# Binding a PqqD family protein across its strands, helices and loops

This site on a PqqD family protein poses a mixed chemical problem. Exposed strand edges offer backbone hydrogen bonds, the neighboring helices and loops present hydrophobic side chains, and charged residues lie among them. A binder has to cover the greasy surface without burying polar groups that have no partner.

Target sequence: MQPTIKYIRSDAVAARVIAGETLIIPVRGGVGDLASIYSLNEVGTRIWEFLAEPSSVEELAGRLEREYEVSRDRLCNDVALLLADLQAASLLAVADAECSCARDGLFMEPSLVSG

Starting sequence of the 94-residue minibinder: MQIISFLNLNGLADIDEKIRKAIEAIREEEDPTTVLELILILFALVRRKGADEEYFEKIFEELKEELKDKFDSEELKKILKKARKEYEEYRKQQ

Here is the predicted structure of the unmutated complex.
Amino acid sequence: MQPTIKYIRSDAVAARVIAGETLIIPVRGGVGDLASIYSLNEVGTRIWEFLAEPSSVEELAGRLEREYEVSRDRLCNDVALLLADLQAASLLAVADAECSCARDGLFMEPSLVSG
Amino acid sequence: MQIISFLNLNGLADIDEKIRKAIEAIREEEDPTTVLELILILFALVRRKGADEEYFEKIFEELKEELKDKFDSEELKKILKKARKEYEEYRKQQ
């Protein structure tokens, strides 16, 4: 089983659902970047909501499949593209799955650390 | 067609409705962190709308009145000063 990367939304943002869309601005050191405002549509909003908890592409696609009549393969691809865009905008972080503390040998094997 | 949309500024629709909803949310919110976030979002929306200085000043006065009973004067002063600084920076880019 290959390790699964999980993502979590950045806490260095201001984000709220307004008029059915999620509006996001980056906040660095308590200062908002008013030149940058991002919008997520209704489906993107659902993904953003799920990203309050560490989530993999596969998990997000699976949850969306229950709400939309779109194939799992299409959802995985579209979710992966969205997460790449969010990460490039510094709106995501890579979450360490199930890890609440560092272990000897550093964070090297996410799937092995629970064993 | 496109099920997932992620847009920077140029894709925002119904900007006036979003501004009104942001103001309504600020009026109803009591958590100071959430209020600051909503104010920052509101100003980004107003910046995208290209609103003039009189519109911003009206909003600043309305926010001051709406928020004075929720926050002590120093915290409110910090919030509004930060918001005004951000507004002034965006004006310089025009």

In the starting design, the binder's N-terminal loop pairs with the backbone of target Ile37, Ser39 and Asn41, and sets its Ile4 and Phe6 against the target's helices. Binder helix 2 lies across target Arg16, Leu23, Ile25, Leu34 and Ile37. All structures and binding outcomes here are computer predictions, and none has been measured. Each mutant is built on the best design so far and compared with it, and mutation names always refer to the binder.

## Helix 2 and the N-terminal loop

Think of A44V as a neutral mutation for predicted binding. Binder Ala44, in helix 2, nestles against target Ile25, Leu34 and Ile37, and valine reaches the same residues. Its extra carbons find no new partner, while the binder's Ile3 and Ser5 lose backbone hydrogen bonds to target Asn41 and its Ile4 leaves target Val79. Alanine stays.

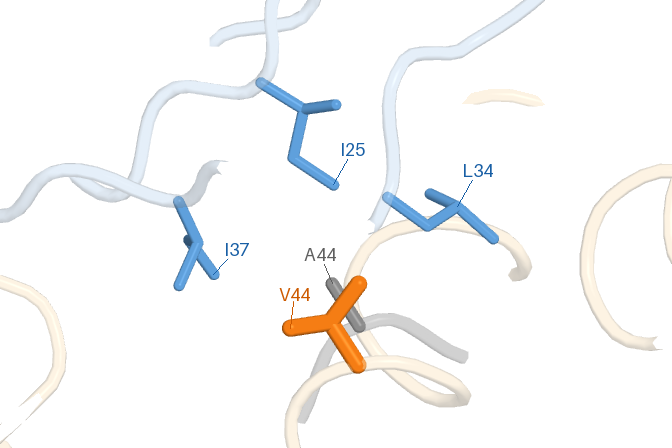
A44V beside target Ile25, Leu34 and Ile37, with the old side chain in gray, the new one in orange and target residues in blue. Throughout, dashed lines are the polar contacts of just the one model drawn; the text counts only contacts that most of the models share.

Under L12S, the predicted affinity does not move. Leu12, in the binder's loop, rests on target Ser39, whereas the small, polar serine holds no lasting contact. Elsewhere, binder Arg48 gains target Ile37 and binder Tyr90 gains target Ala35, which may offset the loss. The mutation is not kept.

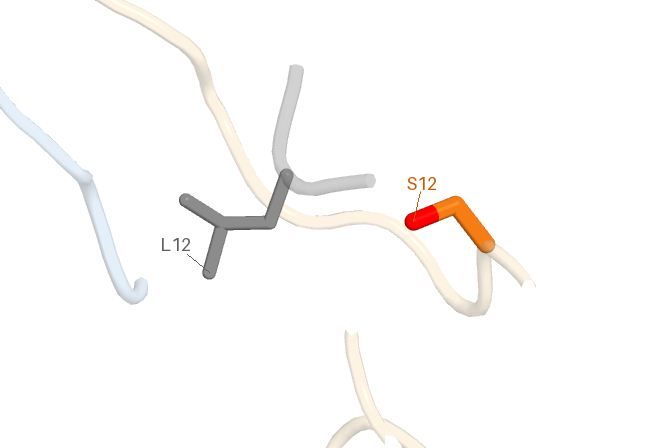
L12S, with the old binder overlaid on the new pose and no target residue near enough to draw.

With F6Y, the binder likely ranks alongside the best design so far. Binder Phe6 fills a largely hydrophobic patch formed by target Tyr38, Leu40, Leu82, Asp85, Leu86 and Leu91. Tyrosine leaves it and only grazes target Ser39, perhaps because its hydroxyl is costly to bury. The loop also loses backbone bonds to target Ser39 and Asn41. Binder Leu7, however, moves onto target Asp85 and Leu86, and may partly stand in for the ring. Phenylalanine is retained.

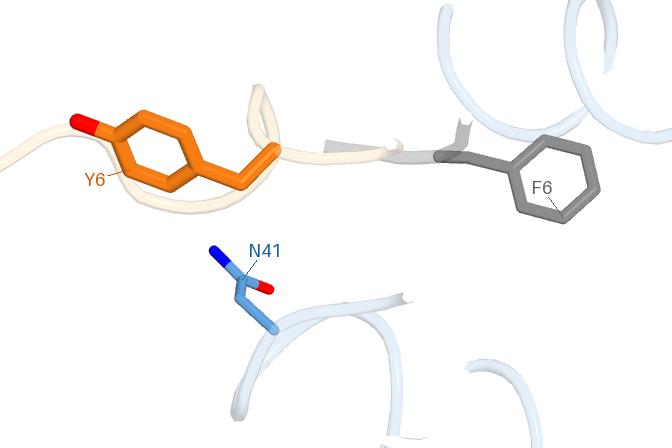
F6Y and target Asn41, with the old binder overlaid on the new pose.

L12V also counts as neutral for modelled binding. The shorter valine gives up the contact with target Ser39 and just brushes target Ile37. Taken with the serine result, this suggests that binder position 12 contributes little. Leucine remains.

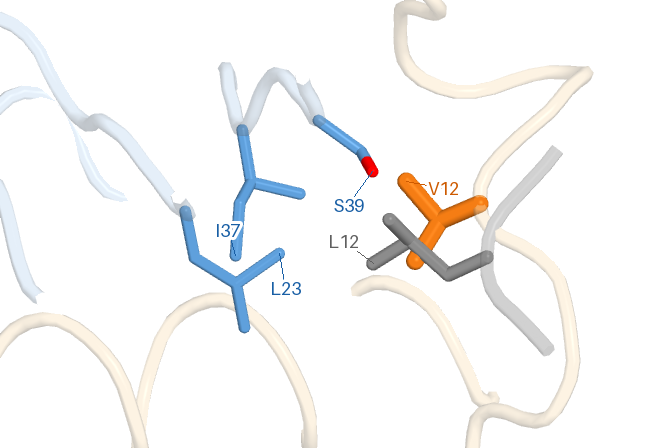
L12V near target Leu23, Ile37 and Ser39.

Under A44I, the predicted affinity falls sharply. Where alanine fits against target Ile25, Leu34 and Ile37, the isoleucine mutant yields no reliable bound structure, so its contacts cannot be read. A plausible inference is that the space accepts valine but has no room for another carbon, which would hold helix 2 away from the target. The mutant is dropped.

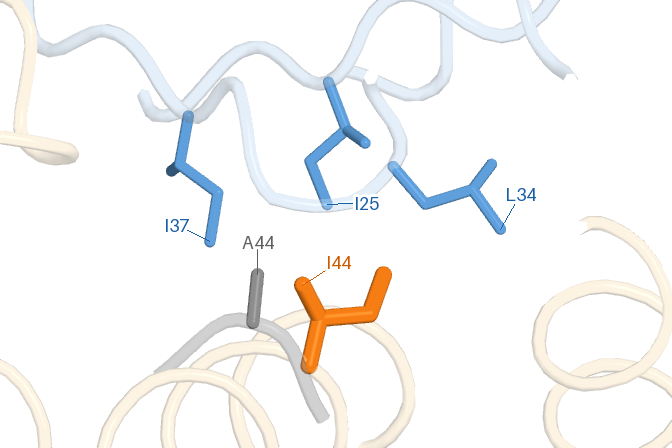
A44I with target Ile25, Leu34 and Ile37.

With L40I, the binder is expected to be on a par with the best design so far. Binder Leu40, in helix 2, skims target Ile25, Val27, Gly32 and Leu34. Isoleucine, equal in size but branched nearer the backbone, settles on target Ile25. Trading scattered light contacts for a firmer one appears to be an even exchange, and the starting design still stands.

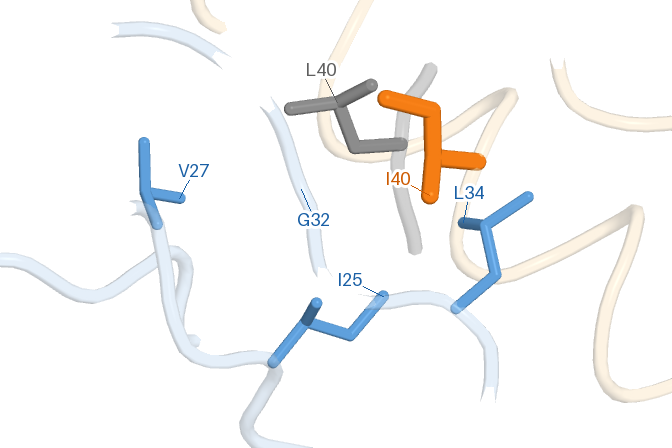
L40I among target Ile25, Val27, Gly32 and Leu34.

Think of S5L as making no real difference to predicted binding. Binder Ser5 lies against target Asn41 and hydrogen-bonds to it through the backbone, while leucine hardly reaches it. The pose shifts, with binder Ile3 losing target Asn41 and Val70, and binder Ile4 losing target Ile47. The contacts do not explain why these losses cost so little. Serine stays.

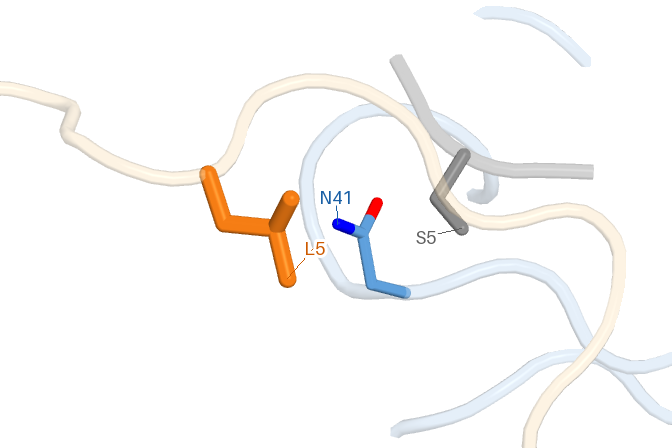
S5L and target Asn41, with the old binder overlaid on the new pose.

## Helix 4 and the loop around target Asp33

Under Q93R, the predicted affinity moves upward. Gln93, at the end of binder helix 4, has no stable contact with the target. Arginine is longer and positively charged, and it forms a salt bridge with target Asp33. Binder Tyr90 also gains target Ala35, but that contact appears in L12S without a net benefit, so the charge pairing is the likelier cause. This mutant becomes the best design so far.

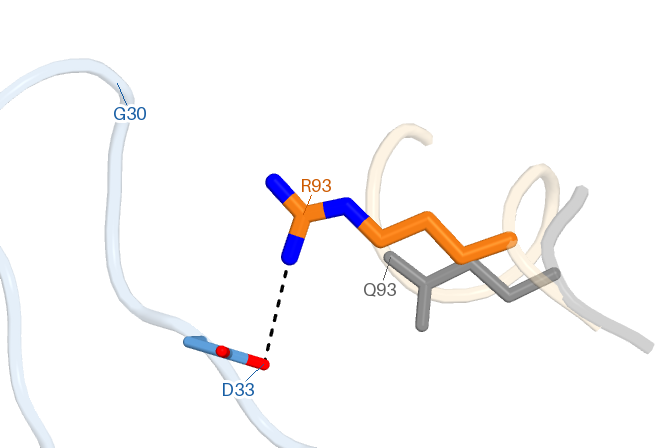
Q93R with target Gly30 and Asp33, the old binder overlaid on the new pose.

With Y90W, the binder likely sits level with the best design so far. Tyr90, also in helix 4, lies on target Leu34 and Ala35, and the bulkier tryptophan keeps no steady hold on the target. Far away, binder Ile3 picks up target Arg74. Either that compensates or the tyrosine's packing is worth little. The design carries on with Q93R alone.

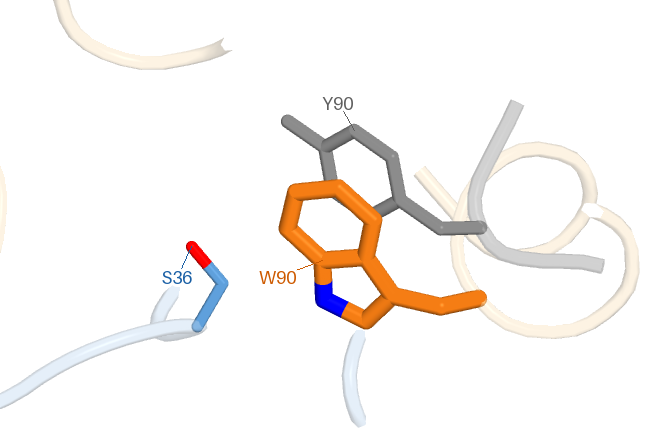
Y90W and target Ser36, with the old binder overlaid on the new pose.

## The target's strands and the patch beside them

S5N is a neutral change for computed binding. Asparagine reproduces serine's packing and hydrogen bonds with target Asn41. Those bonds use the binder's backbone, so another small polar residue can readily supply them. The mutation is not adopted.

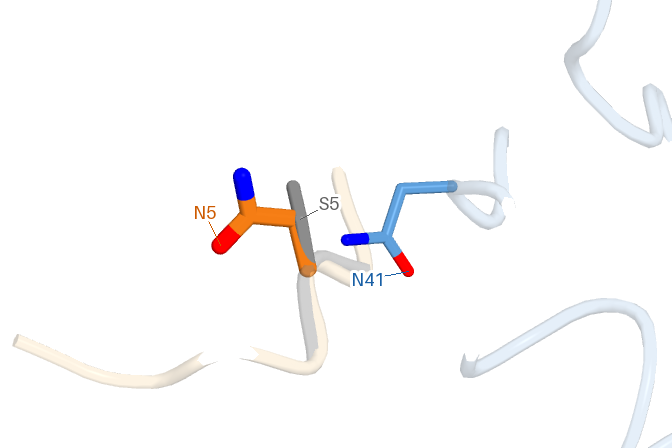
S5N next to target Asn41.

Under E37G, the modelled affinity moves downward. Binder Glu37, in helix 2, packs against target Ala14 and forms a salt bridge with target Arg16. Glycine has no side chain to pair with the arginine and is left with only a faint touch on Ala14. Binder Thr34 also loses its hydrogen bond to Arg16, and binder Tyr90 comes off target Leu34 and Ala35. The missing charge is a likely cause, though glycine may also loosen the helix. Glutamate stays.

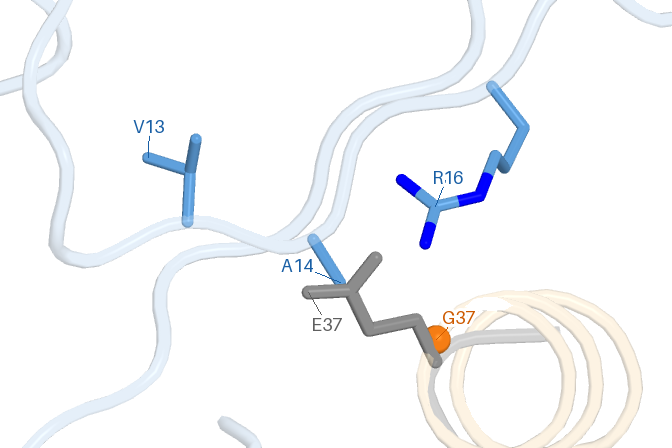
E37G facing target Val13, Ala14 and Arg16.

With F6R, the binder is predicted to rank about equal with the best design so far. Arginine abandons most of the phenylalanine's patch, lying on target Leu81 and forming a salt bridge with target Asp85. Binder Leu7 loses its backbone pairing with target Ser39 but packs against target Tyr38 and Leu40. Binder Ser5 swaps its backbone bonds to target Asn41 for a different hydrogen bond to that residue. As with tyrosine, the loop seems to compensate by rearranging. The mutant is set aside.

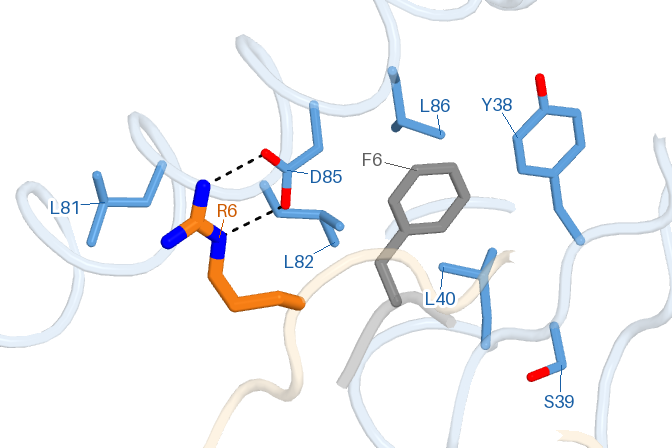
F6R with target Tyr38, Ser39, Leu40, Leu81, Leu82, Asp85 and Leu86.

Think of L9V+K21A as an upgrade to predicted binding. In the binder's loop, Val9 keeps leucine's packing and backbone pairing with target Ile37 but no longer reaches target Ala35. In helix 1, Lys21 only skirts target Ile18 and Ala19, whereas alanine packs against Ala19, and binder Ala22 gains target Ile18. Removing a long, charged side chain may let the helix approach this nonpolar surface, but neither mutation is tested alone, so the credit cannot be divided. The gain comes even though binder Arg93 loses its salt bridge with target Asp33. Both mutations join Q93R in the best design so far.

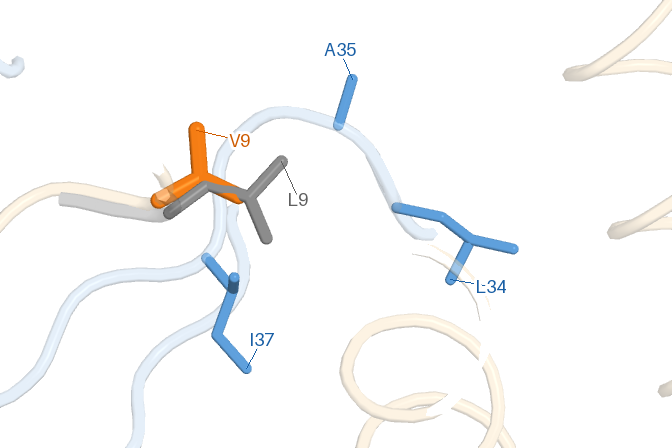
The L9V mutation of L9V+K21A, with target Leu34, Ala35 and Ile37.

Under F6M, the expected affinity drops. Methionine stays on target Tyr38, Leu40, Asp85 and Leu86 but misses Leu82 and Leu91. Packing is also lost between binder Ser5 and target Asn41, binder Ala22 and target Ile18, and binder Tyr87 and target Leu34. One reading is that the thin, flexible chain underfills the patch without bringing in binder Leu7, as the tyrosine and arginine mutants do. Phenylalanine is kept.

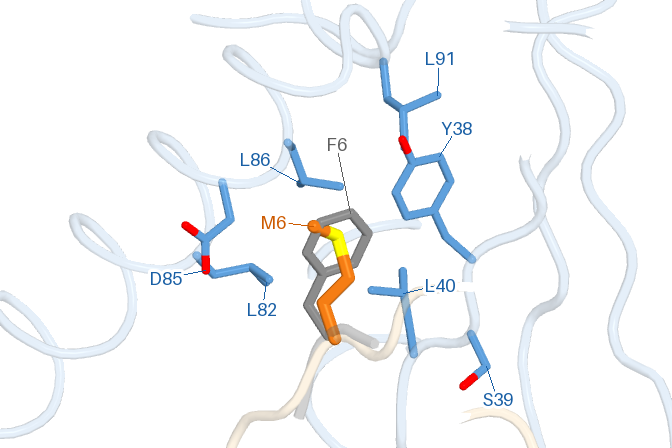
F6M among target Tyr38, Ser39, Leu40, Leu82, Asp85, Leu86 and Leu91.

## Around target Val31 and Arg16

With E86H, the binder likely ranks above the best design so far. Binder Glu86, in helix 4, packs against target Val31. Histidine keeps that contact and adds a hydrogen bond to the backbone of target Gly32. Its ring can donate a hydrogen bond as well as accept one, which may suit this exposed backbone better than a carboxylate does. Binder Phe6, Leu38 and Glu89 gain target Ala89, Ile18 and Val31 respectively, while binder Ala21, Ala22 and Tyr87 lose contacts, so the new bond may not be the whole story. E86H is carried forward.

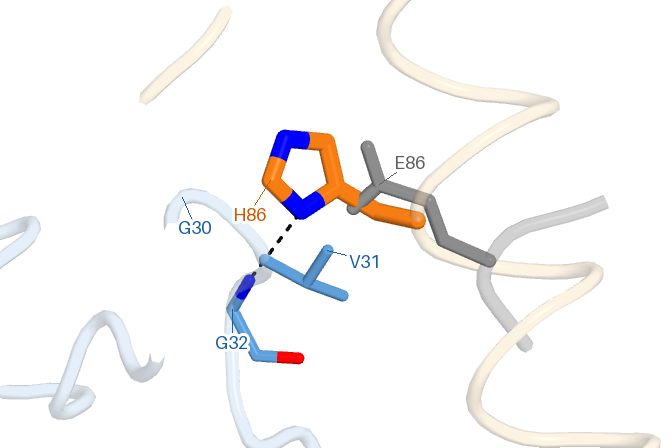
E86H beside target Gly30, Val31 and Gly32.

Think of E37Y as a downgrade to modelled binding. Tyrosine still packs against target Ala14 but loses both the packing and the salt bridge that glutamate makes with target Arg16. Binder Leu38 also slips off target Ile18. Since a large ring and glycine both fall short here, the negative charge is probably what matters. Glutamate stays.

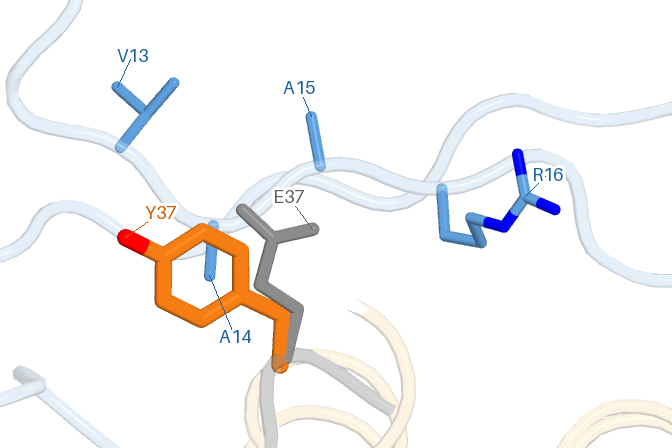
E37Y facing target Val13, Ala14, Ala15 and Arg16.

## What this target wants from a binder

The best design overall is L9V+K21A+E86H+Q93R. It is predicted to bind far better than the starting design, and its interface is modelled with confidence.

Final sequence: MQIISFLNVNGLADIDEKIRAAIEAIREEEDPTTVLELILILFALVRRKGADEEYFEKIFEELKEELKDKFDSEELKKILKKARKHYEEYRKRQ

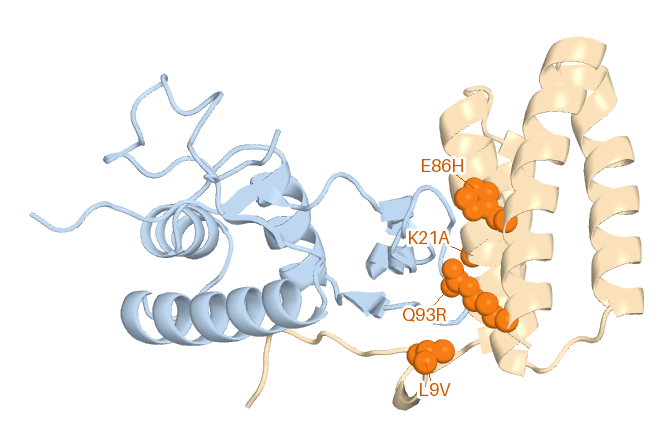
The final complex, with the target in pale blue, the binder in pale orange and side chains that differ from the start as orange spheres.

The predictions favor an N-terminal loop that pairs with the backbone of target Ile37, Ser39 and Asn41, with hydrophobic side chains toward the target's helices. Binder Ile4 serves this role, though it is never varied. At binder position 6, phenylalanine covers the patch most fully, tyrosine and arginine break even with a rearranged loop, and methionine is best avoided. Binder positions 5, 12, 40 and 90 tolerate the substitutions tried without gaining from them.

In helix 2, the models favor a small side chain at position 44, alanine or at most valine, and glutamate at position 37 opposite target Arg16. Binder Ile41 and Leu45, both untested, supply the surrounding hydrophobic packing. The predicted gains lie toward the edges of the site: histidine at binder position 86 against target Val31 and Gly32, Val9 and Ala21 as a pair, and arginine at position 93, although its salt bridge with target Asp33 is absent from the final model. Above all, the predictions argue against crowding position 44 with isoleucine or taking away the acid that faces target Arg16.